Q: The target is the ribonuclease P protein component of Fastidiosipila sanguinis: MNLEKLKKNYEFSKVFKSGKRQFGRELSIYFVKNKLAYNRLGFTTVKKYGNAVQRNRERRLLREAYRNLEPQLKHGYDIVIMGRNSEKISDYHSVRADMLKLFTRAKLLEETTEICSE

The starting binder is this nanobody: QVQLQESGGGLVQAGDSLRLSCAASGRTSDNKAMGWFRQAPGKEREFVAGIRLKSGSTHYADFVKGRFTISRDNVKNTVYLQMNSLKPEDTAVYYCAAKELRLRLRNEGLYLYWGQGTQVTVSS

This is the structural model for those sequences.
Amino acid sequence: MNLEKLKKNYEFSKVFKSGKRQFGRELSIYFVKNKLAYNRLGFTTVKKYGNAVQRNRERRLLREAYRNLEPQLKHGYDIVIMGRNSEKISDYHSVRADMLKLFTRAKLLEETTEICSE
Amino acid sequence: QVQLQESGGGLVQAGDSLRLSCAASGRTSDNKAMGWFRQAPGKEREFVAGIRLKSGSTHYADFVKGRFTISRDNVKNTVYLQMNSLKPEDTAVYYCAAKELRLRLRNEGLYLYWGQGTQVTVSS
């Protein structure tokens, strides 16, 4: 599935200025309702820690976790994911778990009422 | 952080009953739902049963056909899976899982916490 992206500085600024925030151990998310039928994603990279390889790995983990979770999300949001330079071990499972928790608490997960047929 | 511990698995004969338990410990107050999943050798993990912890409402996979019952004890932070009329095709590792989202009980990708699994083997 292709990721729709935030590209312009003003798009990022709108999310940071007007959006809500959830703070986690591995990452933070900022989000605001948009007027589109789909979500748009932006990443913020902190260059303060690690070398280029480590920063690229963190970005890859965040992107992969988002791609895995995106089918479960409500549509119509602009979302910025900010990596938190943690000294703790980061792997795919820990990043995904943290991201899922943040999306749950942000009420960004699709909440289709289950129909009990039997 | 939540830890889940399954127990009650074992080897039984077709037609027998078995009761699985899953004790939750740690920061359990944020859990809204729990469920049972199973994985047979060479197969994808699949949903068995789920329960909303506050309301007690339940959902079951179609293959259960009334043979299994999920229940909870909120005082002990434990859920149970009563499995009756067991068949050889029920042979699998059974996993307990918990999530902070109340709805969408069948979606394994939304469960945050998982037990190590307990083996159930049903011989003919």

Where do they meet?

A: The nanobody's CDR3 loop lies against the target's helical residues Gln72, Arg96, Leu100, Lys101 and Arg105, and its tail from Leu109 onward. Numbering is sequential along each chain. All structures and outcomes here are computed, with nothing measured. Each round mutates the template, meaning the best nanobody so far.

Q: Asn107 hydrogen-bonds to target Gln72, and Leu110 packs against target Gln72 and Leu109. Asn107→Met with Leu110→Val would impair recognition. True?

A: True, as predicted. No reliable pose emerges. Losing the amide or shortening the leucine could be responsible.

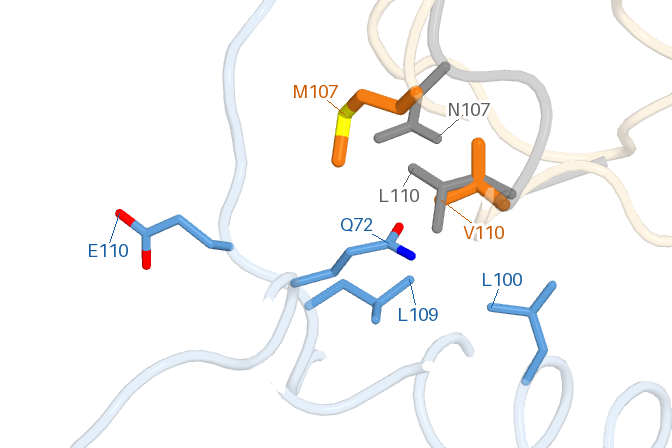
Asn107→Met and Leu110→Val near target Gln72 and Leu109, with old side chains gray, new ones orange and target residues blue. Here and below, any dashes link polar atoms that lie close in one sampled model; the text goes by what most predictions agree on, which may be fewer bonds.

Q: Leu112 rests on target Leu100 and Lys101. Does Leu112→Val strengthen, weaken or preserve binding?

A: Weakens, by this estimate, leaving the placement uncertain. Valine is also hydrophobic, but may be too short to reach that helix.

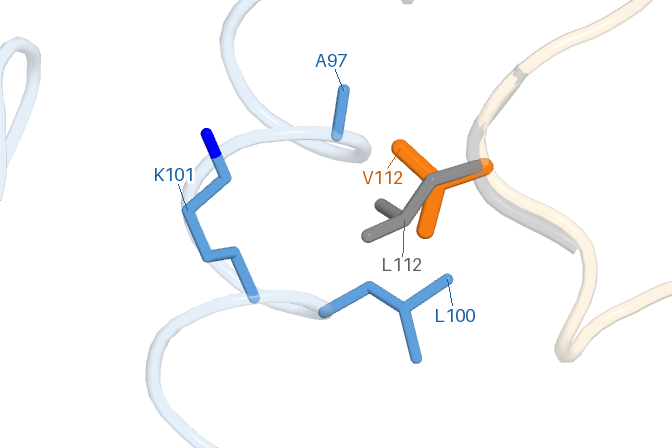
Leu112→Val, overlaid on the template's pose, with target Leu100 and Lys101.

Q: Arg104 hydrogen-bonds to target Gln72 and the Glu110 backbone, Gly109's backbone bonds to target Arg96, and Leu112 lies on the helix. Is the Arg104→Glu, Gly109→Ala, Leu112→Pro variant stronger or weaker?

A: Weaker in the prediction, with no settled pose. Glutamate may be repelled by the acidic tail, while alanine and proline restrict the backbone.

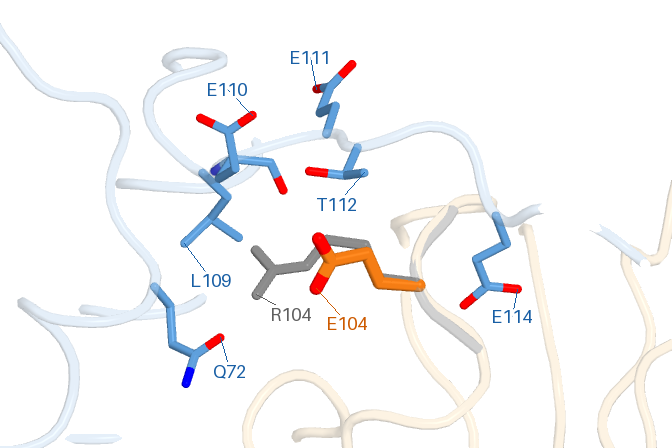
Arg104→Glu, overlaid on the template's pose, with target Gln72, Glu110 and Glu111.

Q: Neither Arg52 in CDR2 nor Lys99 in CDR3 touches the target steadily. Is binding lost with Arg52→Tyr and Lys99→Met?

A: No, a gain is predicted, and both enter the template. Tyr52 grazes target Thr112 and Glu114, while Met99 makes no lasting contact. The pose shifts: Ser55 hydrogen-bonds to target Glu114, Arg102's backbone bonds to target Glu111, and Leu101 packs on target Thr104. Arg104 and Asn107 lose their earlier hydrogen bonds. The new fit may explain the gain, but neither mutation can be credited alone.

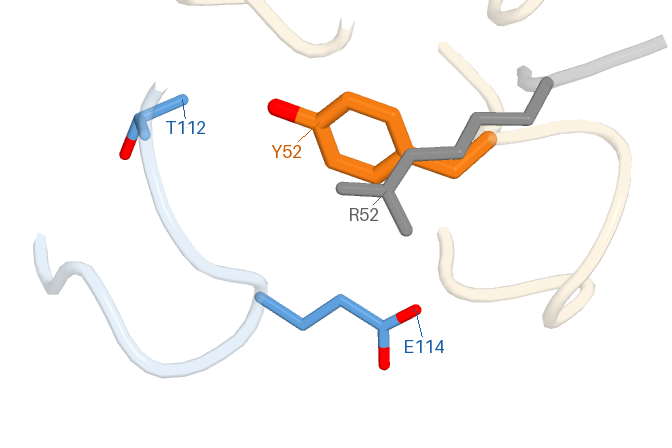
Arg52→Tyr with target Thr112 and Glu114.

Q: Arg104 now only brushes target Thr112, Cys116 and Glu118. What's Arg104→Thr likely to do?

A: Likely diminish binding greatly, and the pose becomes uncertain. Such light contacts hardly explain that, though a long, positive side chain plausibly suits the acidic tail.

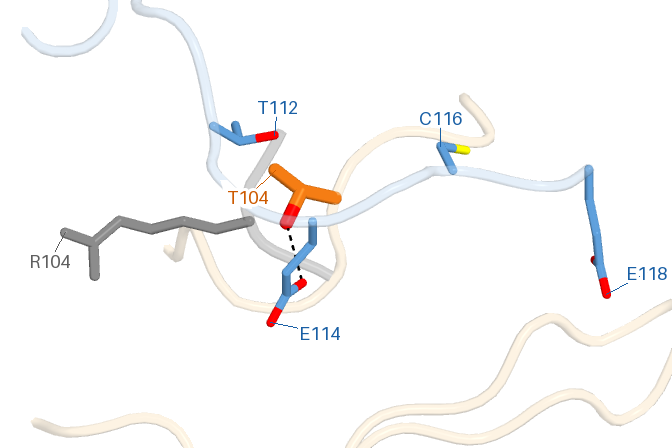
Arg104→Thr with target Thr112, Cys116 and Glu118.

Q: Leu101 packs against target Thr104, Leu109 and Glu111. Arg102 has backbone bonds to the tail and a salt bridge to target Glu114, and Leu110 leans on target Gln72. What's your verdict on Leu101→Gln, Arg102→His and Leu110→Asn?

A: Very unfavourable; predicted binding drops, with no dependable pose. Two hydrophobic contacts turn polar, and mostly neutral histidine probably cannot keep the salt bridge.

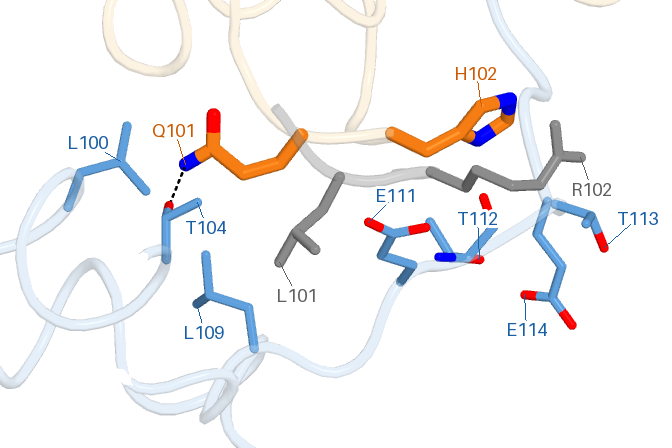
Arg102→His and Leu101→Gln with target Thr104, Leu109, Glu111 and Glu114.

Q: Asn107 just skims target Gln72, where Leu110 packs. Asn107→Phe with Leu110→Arg would impair recognition. True?

A: True, and severely so in the model, which finds no convincing placement. The ring may crowd the loop, or arginine may pack poorly in leucine's place.

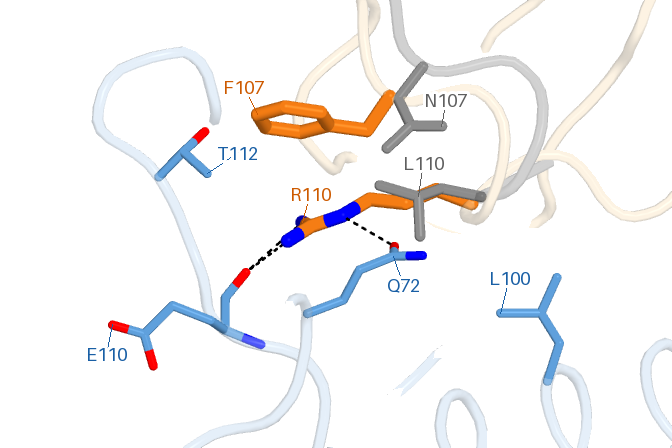
Leu110→Arg and Asn107→Phe with target Gln72 and Leu100.

Q: Leu101 and Leu103 both cover target Leu109 and Glu111, while Tyr111 grazes target Leu100. What's your estimate for Leu101→Asn, Leu103→Arg and Tyr111→Gly?

A: They weaken binding greatly, by this estimate, and the pose is unresolved. Polar replacements probably suit target Leu109 poorly, and glycine may loosen the loop.

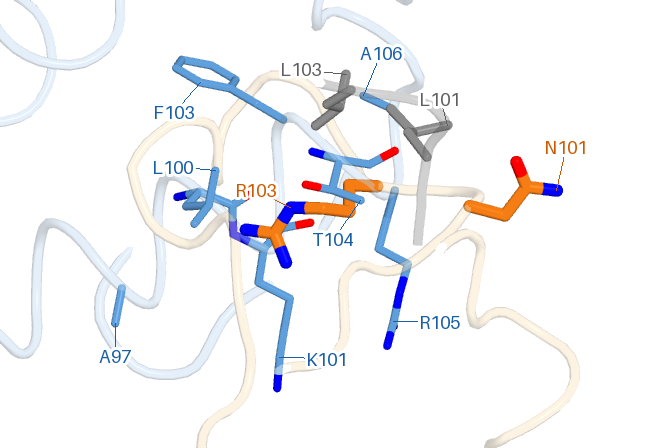
Leu103→Arg and Leu101→Asn, overlaid on the template's pose, with target Leu100, Thr104 and Arg105.

Q: Tyr113 hydrogen-bonds to target Arg105. Is the Tyr113→His variant a stronger or weaker binder?

A: Stronger, as modelled, so His113 is carried forward. It touches target Arg105 only lightly, and Ser55 and Arg102 lose their side-chain interactions with target Glu114. The contacts don't account for the gain, but tyrosine's hydrogen bond appears dispensable.

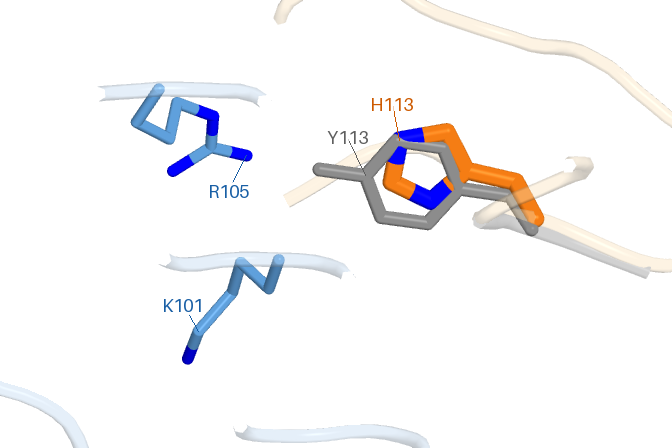
Tyr113→His with target Lys101 and Arg105.

Q: Asn107 and Leu110 still adjoin target Gln72, and Tyr111 skims target Leu100. Is binding lost with Asn107→Tyr, Leu110→Pro and Tyr111→Ser?

A: Yes, predicted binding declines steeply, without a trustworthy pose. Proline could distort the loop, although losing Leu110's packing, common to every variant there, might be enough.

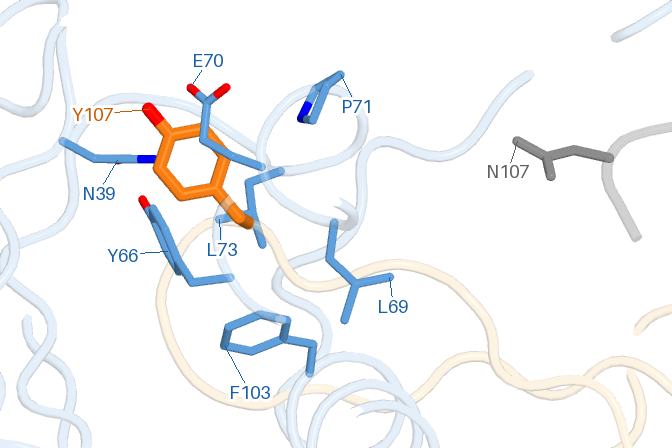
Asn107→Tyr, overlaid on the template's pose, with target Leu69, Glu70 and Pro71.

Q: Ser29 and Asn31 in CDR1 and Ser57 in CDR2 have no steady target contacts. What are Ser29→Phe, Asn31→Leu and Ser57→Arg likely to do?

A: Likely enhance binding, and all three join the template. Arg57 packs against target Glu114 and hydrogen-bonds to its backbone. Ser55's hydrogen bond and Arg102's salt bridge to that glutamate return, and Arg102 adds a bond to the target's Thr112 backbone. Phe29 and Leu31 make no regular contact. Arginine's reach and charge offer a plausible explanation, but it is never tried alone.

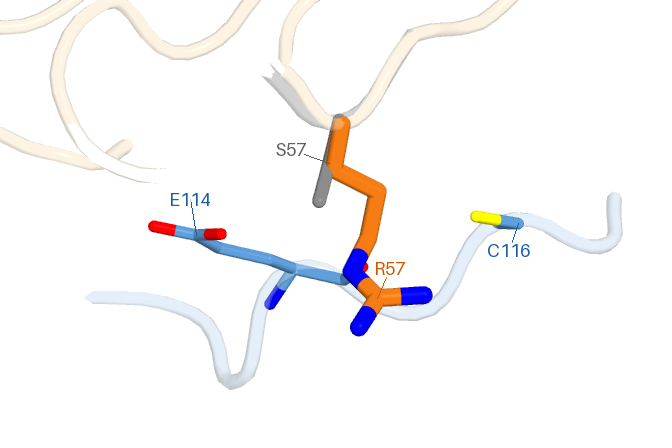
Ser57→Arg with target Glu114 and Cys116.

Q: Glu100 forms a salt bridge with target Arg105, Arg104 now forms one with target Glu118, and Leu101 covers target Leu109. What verdict would you give Glu100→Asp, Leu101→Ile and Arg104→His?

A: Strongly unfavourable; computed binding falls and no clear pose remains. Shorter side chains may break both bridges, and isoleucine changes the packing shape.

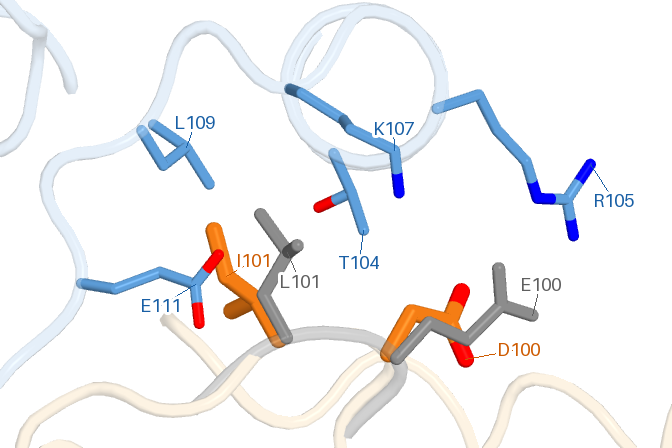
Leu101→Ile and Glu100→Asp, overlaid on the template's pose, with target Thr104, Arg105 and Leu109.

Q: Leu101 and Leu103 share target Leu109, and Gly109's backbone bonds to target Arg96. Leu101→Gly, Leu103→Ile and Gly109→Ala would impair recognition. True?

A: True, the predicted loss is large, and the placement is doubtful. Gly101 removes a packing side chain entirely, though the subtler mutations may contribute too.

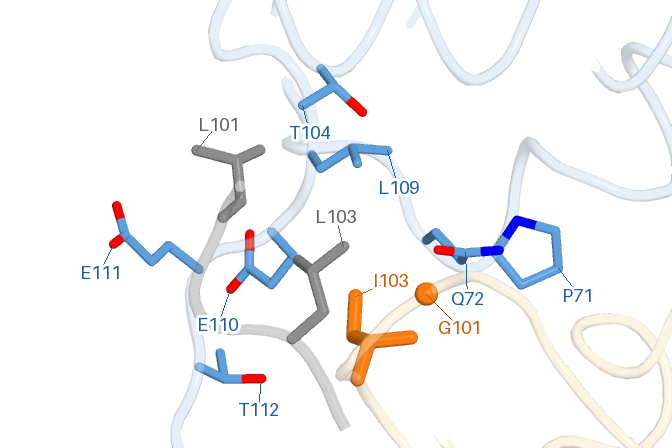
Leu103→Ile and Leu101→Gly with target Thr104, Leu109 and Glu111.

Q: Leu101 sits on target Thr104, Leu109 and Glu111, and Tyr111 brushes target Leu100. Do Leu101→Ile and Tyr111→Arg strengthen, weaken or preserve binding?

A: They weaken it sharply, by this estimate, with no firm pose. Isoleucine branches nearer the backbone and may fit badly, or the tyrosine ring may be needed to support the loop.

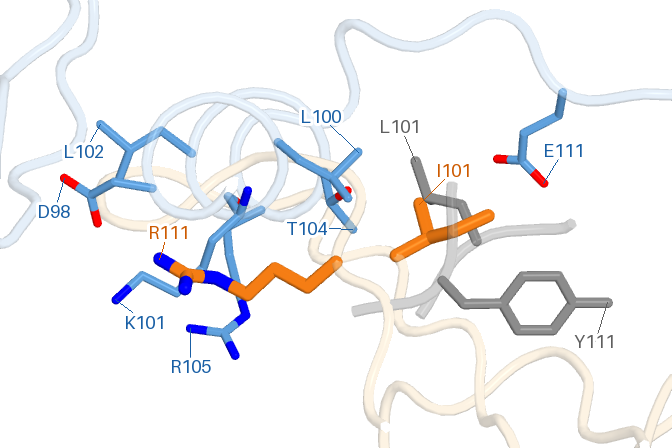
Leu101→Ile and Tyr111→Arg, overlaid on the template's pose, with target Leu100, Lys101 and Thr104.

Q: Leu103 packs on target Leu109 and Glu111, Gly109 bonds to target Arg96, and Tyr111 grazes target Leu100. Is the Leu103→Thr, Gly109→Leu, Tyr111→Trp variant stronger or weaker?

A: Much weaker in the prediction, and it cannot be placed reliably. Threonine offers less hydrophobic surface, and position 109 may have no room for a side chain.

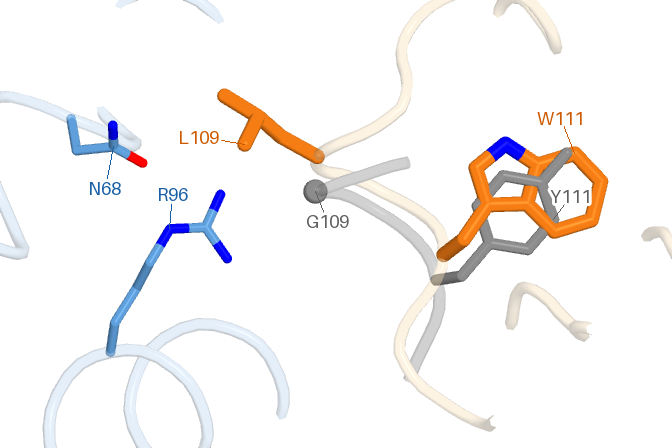
Gly109→Leu and Tyr111→Trp, overlaid on the template's pose, with target Asn68 and Arg96.

Q: Tyr52 now packs against target Thr112 and Glu114. Is binding lost with Tyr52→Phe?

A: Yes, modelled binding declines heavily, and the pose is left in doubt. Only the hydroxyl is removed, so a polar tip may suit these polar neighbours. Packing alone doesn't explain so large an effect.

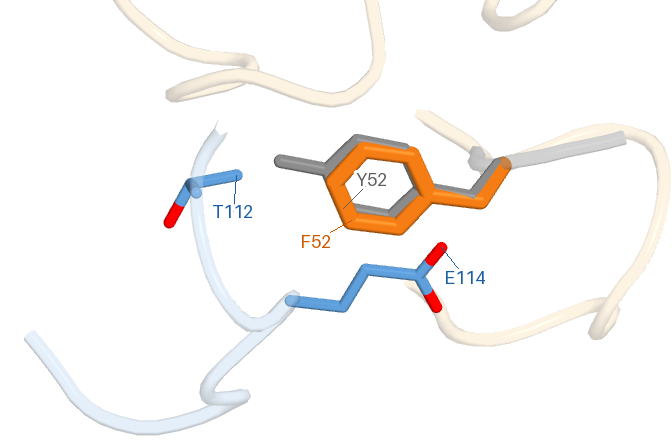
Tyr52→Phe, overlaid on the template's pose, with target Thr112 and Glu114.

Q: Glu100 pairs with target Arg105, Leu103 covers target Leu109 and Glu111, and Leu112 meets target Leu100 and Lys101. What are Glu100→Asp, Leu103→Val and Leu112→Val likely to do?

A: Likely diminish binding a great deal, with no credible pose. Each keeps its chemistry but loses a carbon, suggesting that reach matters. Only Leu112→Val has a predicted cost shown on its own.

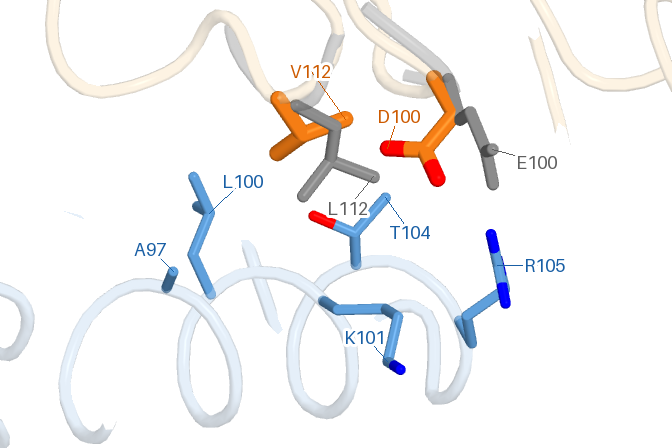
Leu112→Val and Glu100→Asp, overlaid on the template's pose, with target Leu100, Lys101 and Arg105.

Q: Which design is best overall?

A: The template carrying Ser29→Phe, Asn31→Leu, Arg52→Tyr, Ser57→Arg, Lys99→Met and Tyr113→His: QVQLQESGGGLVQAGDSLRLSCAASGRTFDLKAMGWFRQAPGKEREFVAGIYLKSGRTHYADFVKGRFTISRDNVKNTVYLQMNSLKPEDTAVYYCAAMELRLRLRNEGLYLHWGQGTQVTVSS

It is predicted to bind far better than the start, with moderate confidence in its interface.

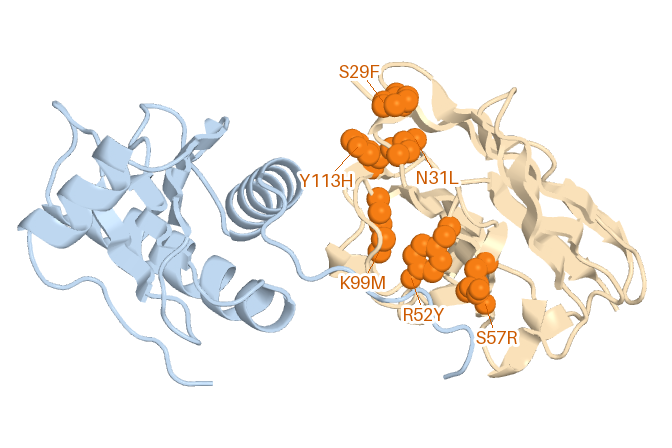
The whole final complex, with the target pale blue, the nanobody pale orange and side chains that differ from the start as orange spheres.

Q: What does this target want from a binder?

A: The predictions favour a leucine-rich CDR3: Leu101 and Leu103 over target Leu109 and Glu111, Leu110 on target Gln72, and Leu112 on target Leu100 and Lys101. They also favour complementary charges, with Glu100 facing target Arg105, Arg102 pairing with target Glu111 and Glu114, and Arg104 reaching target Glu118. CDR2 adds Tyr52, Ser55 and Arg57 around target Glu114. Gly109 offers its backbone to target Arg96, and histidine is preferred to tyrosine at binder position 113.

The predictions argue against shortening Leu112, replacing Arg104 with threonine or removing Tyr52's hydroxyl, each tried singly. Grouped mutations suggest, less certainly, avoiding polar or beta-branched substitutes for the other three leucines, aspartate in place of Glu100, and any side chain at Gly109.